Biochemist: The target is a glutathione S-transferase N-terminal domain-containing protein, or one domain of it: MGITLYALEGCPYCEKVHDALQEHGVDYETEWTAALHSERNEVKRVSGSRTVPVIVDEERGVTMSESANILDYVEKTLAAES

The starting binder is an antibody Fv: VH: QVQLQESGPGLVKPSETLSLTCTVSGFSVSDHNLHWVRQAPGKGLEWLGVIWRTGSTIYNTPFTSRLTISVDTSKNQFSLKLSSVTAADTAVYYCARGAHLALAHWGQGTLVTVSS VL: EIVLTQSPDFQSVTPKEKVTITCRASQSVRSFLHWYQQKPDQSPKLLIKHADTLESGIPSRFSGSGSGTDFTLTINSLEAEDAATYYCQQSLDILLTFGQGTKLEIK

Where does it sit?

Structural biologist: On a mostly helical surface, drawn from target residues Gly10 to His24 and Ala68 to Glu75. Every structure and outcome here is computed, not measured. Numbering is sequential along each chain. Binder residues carry VH or VL, and the rest are the target's. Each round is compared with the template, the best design so far.

Biochemist: Are VH Asn33→Tyr and VH Leu101→Trp a help, a hindrance, or neither?

Structural biologist: A predicted hindrance. VH Asn33 hydrogen-bonds to Asp19, while VH Leu101 has no consistent contact. The variant cannot be placed reliably, so crowding by the larger rings is only a guess.

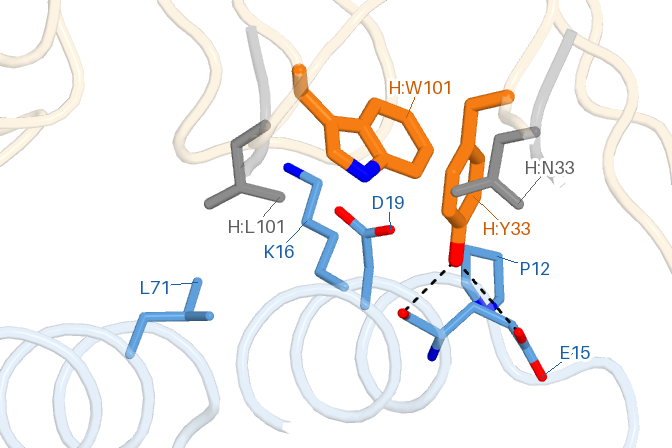
VH Asn33→Tyr and VH Leu101→Trp near Lys16, Asp19 and Leu71, with old side chains gray, new ones orange and target residues blue. Each close-up shows one of several predicted models, with close polar atoms joined by dashes; only those that persist from model to model count as bonds in the text.

Biochemist: What would you expect from VL Arg30→Trp with VL Phe32→Tyr?

Structural biologist: Expect weaker binding, likely. VL Arg30 rests against Ala68, hydrogen-bonds to Asn69 and forms a salt bridge with Asp72, while VL Phe32 lies on Leu71 and Asp72. No dependable pose emerges, and neither substitution can be singled out.

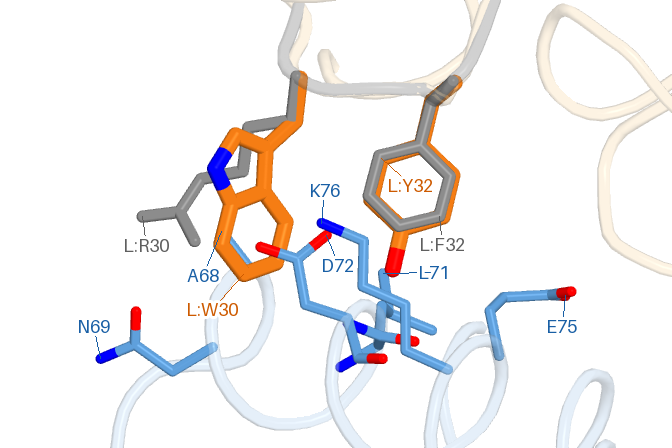
VL Arg30→Trp and VL Phe32→Tyr, overlaid on the template's pose near Asn69, Leu71 and Asp72.

Biochemist: Gain, loss or no change from VL Arg30→Asn?

Structural biologist: A computed loss. The new contacts are uncertain, but a short, neutral asparagine cannot reproduce the salt bridge to Asp72.

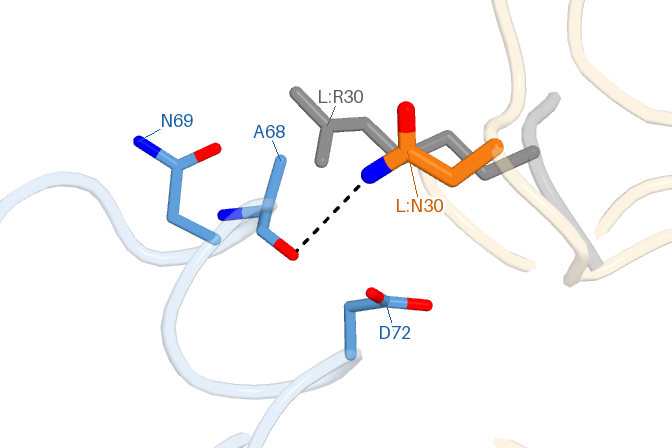
VL Arg30→Asn beside Ala68, Asn69 and Asp72.

Biochemist: Your verdict on VH Leu101→Met with VL Arg30→Pro?

Structural biologist: A hindrance in the prediction, with the pose unresolved. Proline removes the charge facing Asp72 and may distort the loop, though methionine could contribute.

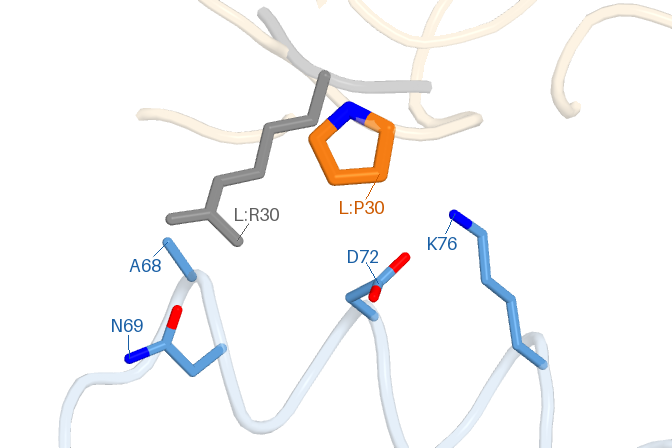
VL Arg30→Pro beside Ala68, Asn69 and Asp72.

Biochemist: What should I expect from VH Thr54→Ser with VL Arg30→Gly?

Structural biologist: Expect weaker binding. VH Thr54 only grazes Glu15, so I suspect the missing arginine, but there is no trustworthy pose to check. The starting design remains the template.

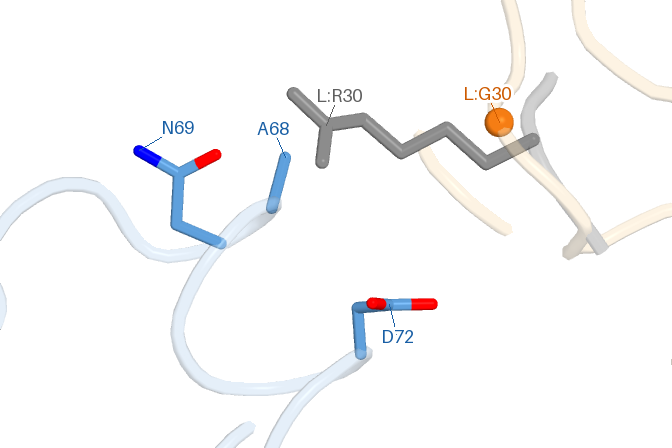
VL Arg30→Gly beside Ala68, Asn69 and Asp72.

Biochemist: Gain, loss or no change from VH Ser56→Thr?

Structural biologist: Essentially no predicted change. Serine brushes Gly10, whereas threonine, with its extra methyl, leans on Glu15. VH Arg53 also settles against Gln22, but the substitution is not kept.

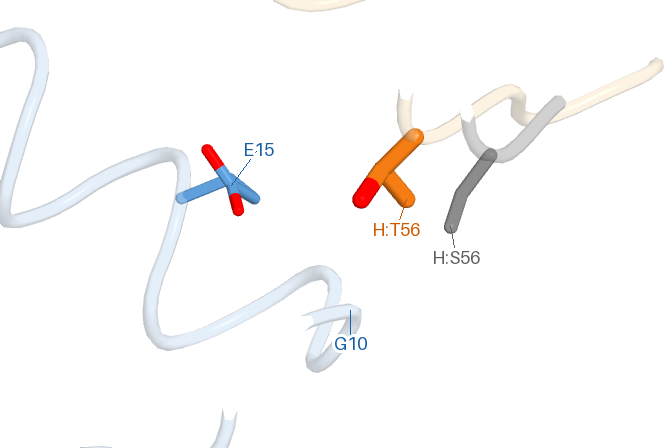
VH Ser56→Thr near Gly10 and Glu15.

Biochemist: Does VL Leu96→Glu help, hinder, or do neither?

Structural biologist: It is predicted to help greatly, and joins the template. Leucine has no steady partner, while glutamate forms a salt bridge with Lys16. That pairing probably outweighs the lost hydrogen bond between the VL Leu92 backbone and Lys16. Elsewhere, VH Trp52 gains contact with Asp19, VH Arg53 presses against Gln22, and VH Thr54 hydrogen-bonds to Glu15.

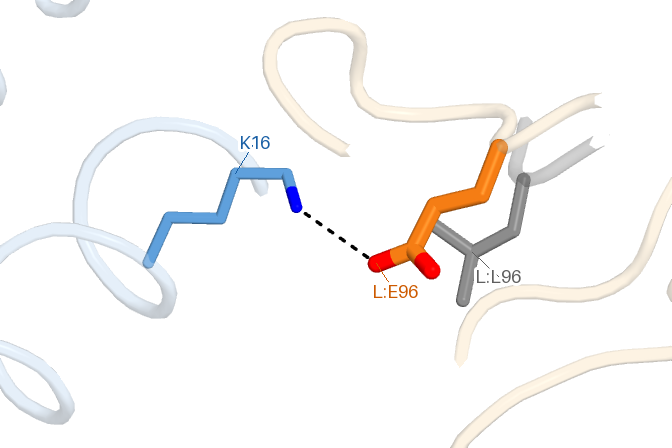
VL Leu96→Glu beside Lys16.

Biochemist: What would you expect from VH Asn33→Ala with VL Phe32→Tyr?

Structural biologist: Expect stronger binding, probably, and both carry forward. Alanine gives up the hydrogen bond to Asp19. Phenylalanine lies against Leu71, Asp72 and Glu75; tyrosine stays on Leu71 and adds hydrogen bonds to the Asp72 side chain and the backbones of Leu71 and Asp72. Meanwhile VH Ser56 loses a hydrogen bond to Glu15, and VL Arg30 some packing against Asp72. The hydroxyl is a tempting explanation, but the substitutions come together.

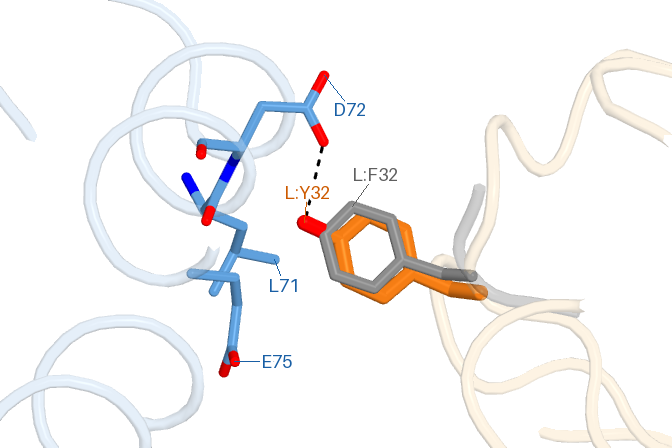
VL Phe32→Tyr near Leu71, Asp72 and Glu75.

Biochemist: Gain, loss or no change from VL Arg30→Lys with VL Leu92→Asp?

Structural biologist: A large predicted loss, with no reliable placement. Lysine keeps the charge but lacks arginine's branched hydrogen-bonding head. Aspartate replaces a leucine lying against Ala68 and adds negative charge near an acidic helix. Either could be responsible.

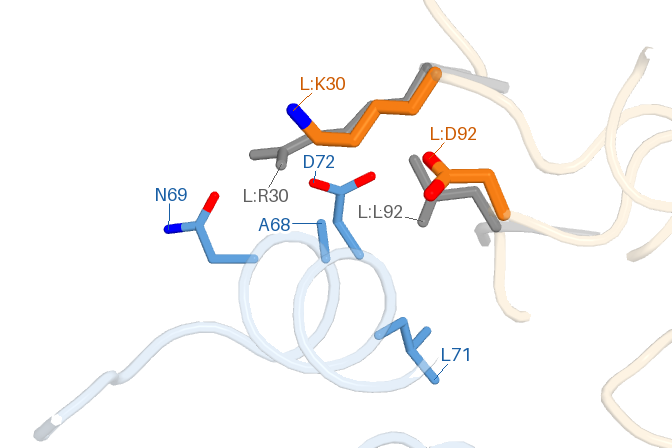
VL Arg30→Lys and VL Leu92→Asp near Ala68, Asn69 and Asp72.

Biochemist: Your verdict on VL Arg30→Ile alone?

Structural biologist: A major hindrance, as modelled. Isoleucine keeps the Ala68 contact but loses the bonds to Asn69 and Asp72. VL Tyr32 also drops a hydrogen bond to Asp72, although VH Ser56 regains one to Glu15. Nonpolar contact apparently cannot replace arginine's polar network.

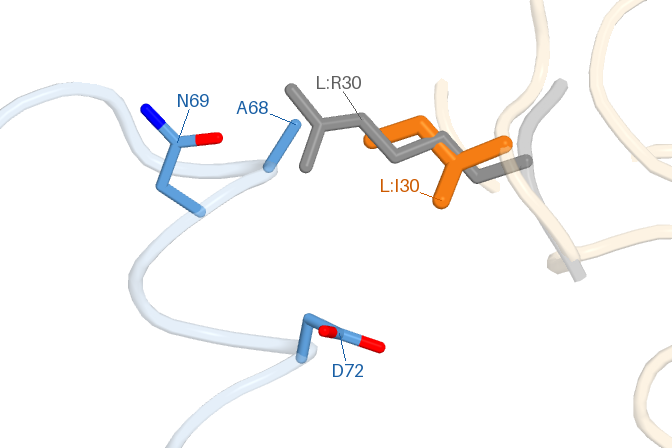
VL Arg30→Ile beside Ala68, Asn69 and Asp72.

Biochemist: What would you expect from VL Ile94→Val?

Structural biologist: Expect roughly unchanged binding. Both side chains sit against Pro12 and Tyr13, so the extra carbon seems dispensable. The template keeps isoleucine.

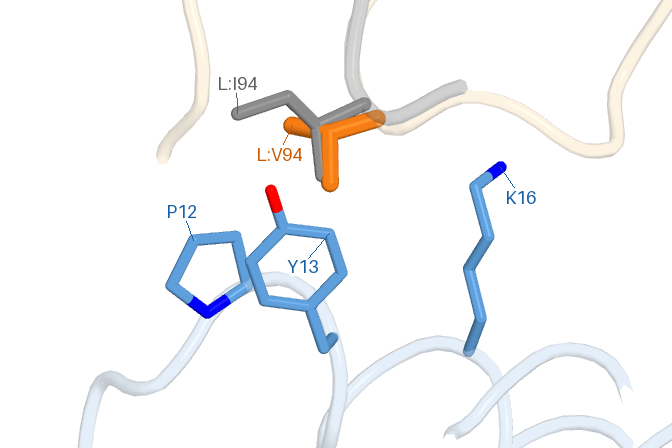
VL Ile94→Val near Pro12, Tyr13 and Lys16.

Biochemist: Gain, loss or no change from VH Leu101→Asp with VL Tyr32→Arg?

Structural biologist: A large computed loss. In this template VH Leu101 touches Lys16 and Leu71, and aspartate trades that packing for a salt bridge to Lys16. Arginine still meets Leu71 but makes none of tyrosine's hydrogen bonds. The VL Asp93 backbone also releases Lys16, while VH Ser56 bonds to Glu15. Since VL Glu96 already pairs with Lys16, a second acid may add too little to cover those losses.

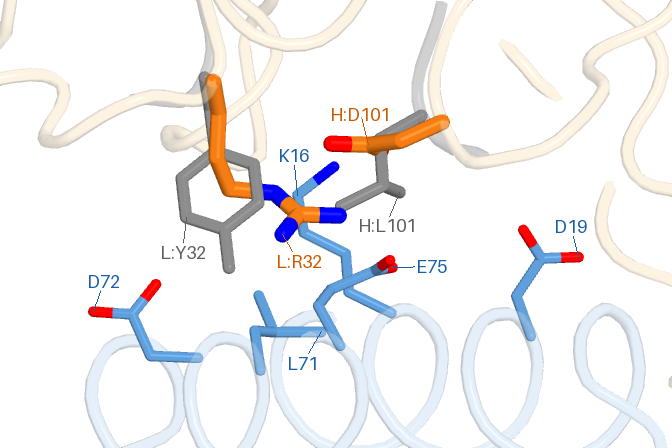
VH Leu101→Asp and VL Tyr32→Arg near Lys16, Leu71 and Asp72.

Biochemist: Is VL Arg30→Ile with VL Ile94→Val a help, a hindrance, or neither?

Structural biologist: A severe predicted hindrance. Valine retains Pro12 and Tyr13. The new isoleucine touches Ala68 and Asp72 without arginine's polar bonds, and VL Tyr32 loses its hydrogen bonds to Asp72. The single substitutions point to VL position 30 as the cause.

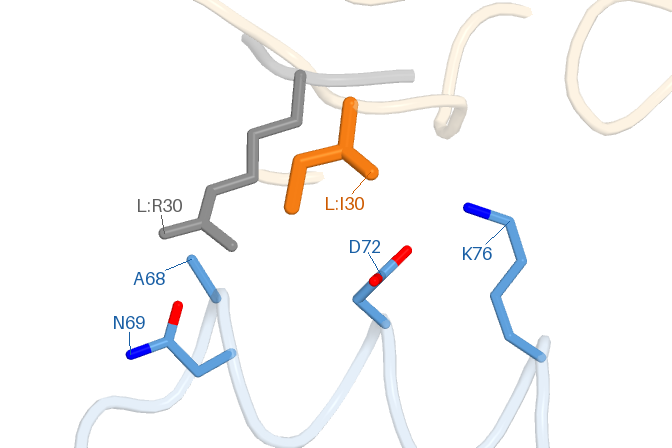
VL Arg30→Ile near Ala68, Asn69, Asp72 and Lys76.

Biochemist: What should I expect from VH Ser56→Asp?

Structural biologist: Expect weaker binding, likely. Serine only skims Gly10 and Glu15, whereas aspartate brings a negative charge close to Glu15, presumably repelling it.

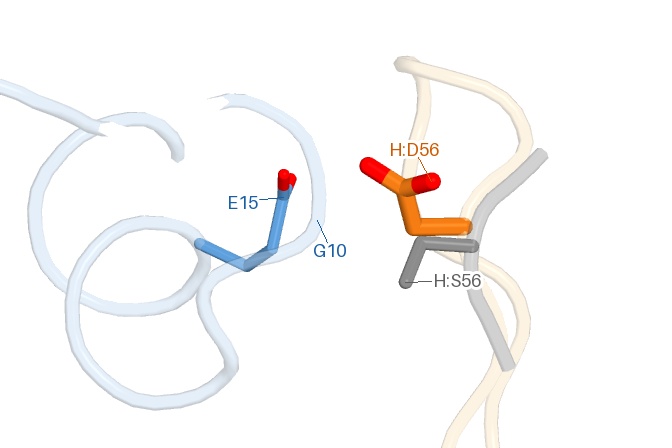
VH Ser56→Asp near Gly10 and Glu15.

Biochemist: Gain, loss or no change from VL Tyr32→Lys?

Structural biologist: A large modelled loss. Lysine forms salt bridges with Asp72 and Glu75 but gives up tyrosine's hydrogen bonds and its contact with Leu71. Charge pairs on a flexible side chain probably compensate poorly for a well-seated ring.

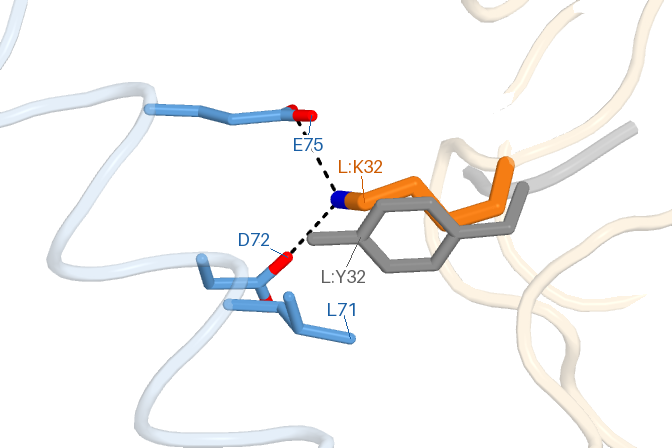
VL Tyr32→Lys near Leu71, Asp72 and Glu75.

Biochemist: And your verdict on VL Tyr32→Asn?

Structural biologist: A major hindrance, by prediction. Asparagine scarcely reaches Asp72 and loses Leu71 altogether, though VH His100 gains a hydrogen bond to His24. Polarity without the ring's reach seems insufficient.

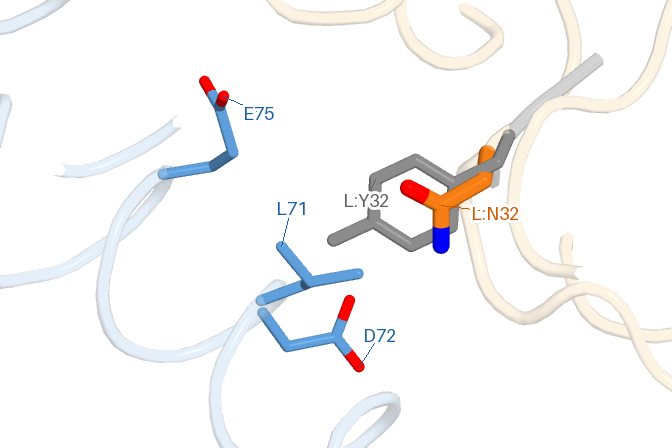
VL Tyr32→Asn near Leu71, Asp72 and Glu75.

Biochemist: What would you expect from VH Ala99→Gly with VL Tyr32→Phe?

Structural biologist: Expect about the same binding, so the template stays. Alanine and glycine both just graze Glu23. Phenylalanine loses the hydrogen bonds but lies across Leu71, Asp72 and Glu75. The ring may therefore matter more than the hydroxyl, unless glycine masks a cost.

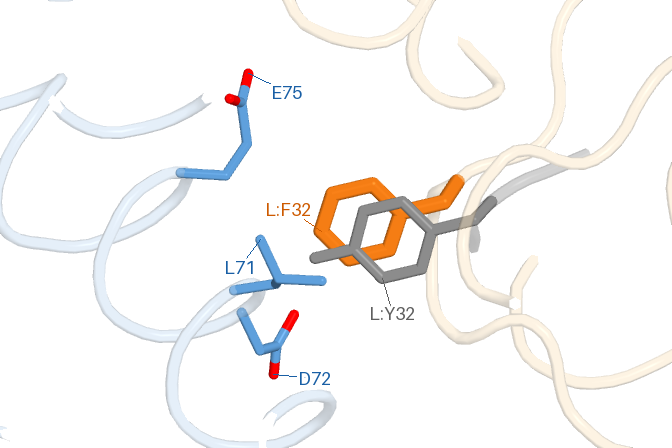
VL Tyr32→Phe near Leu71, Asp72 and Glu75.

Biochemist: Gain, loss or no change from VH Thr54→Ser with VH Ser56→Thr?

Structural biologist: A predicted gain, and both are kept. VH Ser54 retains the hydrogen bond to Glu15 but sheds threonine's packing. VH Thr56 turns glancing contacts into packing against Gly10 and Glu15, and hydrogen-bonds to Glu15. Alone on the starting design, VH Ser56→Thr makes little difference, so it may need its smaller neighbour or the intervening substitutions.

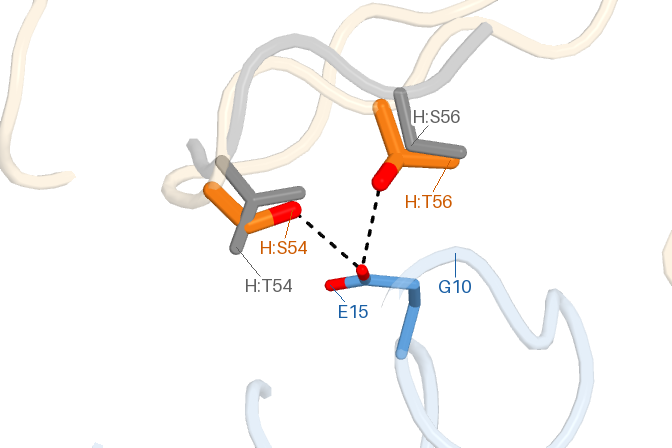
VH Thr54→Ser and VH Ser56→Thr near Gly10 and Glu15.

Biochemist: Which design ranks best overall?

Structural biologist: The one carrying VH Asn33→Ala, VH Thr54→Ser, VH Ser56→Thr, VL Phe32→Tyr and VL Leu96→Glu. It is predicted to bind far better than the start, with a confidently modelled interface.

Its sequence is: VH: QVQLQESGPGLVKPSETLSLTCTVSGFSVSDHALHWVRQAPGKGLEWLGVIWRSGTTIYNTPFTSRLTISVDTSKNQFSLKLSSVTAADTAVYYCARGAHLALAHWGQGTLVTVSS VL: EIVLTQSPDFQSVTPKEKVTITCRASQSVRSYLHWYQQKPDQSPKLLIKHADTLESGIPSRFSGSGSGTDFTLTINSLEAEDAATYYCQQSLDILETFGQGTKLEIK

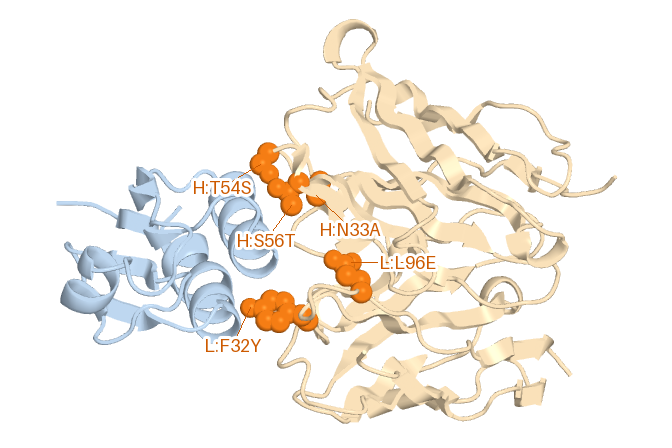
The final complex, with the target pale blue, the binder pale orange and side chains differing from the start as orange spheres.

Biochemist: So what does this target want from a binder?

Structural biologist: The predictions favor glutamate at VL 96 to pair with Lys16, arginine at VL 30 to span Asn69 and Asp72, and an aromatic ring at VL 32 against Leu71. Around Glu15 they favor small hydroxyl side chains, serine at VH 54 together with threonine at VH 56.

VH Trp52 covers Glu15, Lys16 and Asp19, while VH Arg53 pairs with Asp19 and Glu23, though neither position is varied here. Nonpolar contacts come from VH Leu101 on Leu71, VL Leu92 on Ala68, and isoleucine or valine at VL 94 on Pro12 and Tyr13.

The predictions argue against replacing VL Arg30, placing an acid beside Glu15, or giving up the ring at VL 32, even for new salt bridges.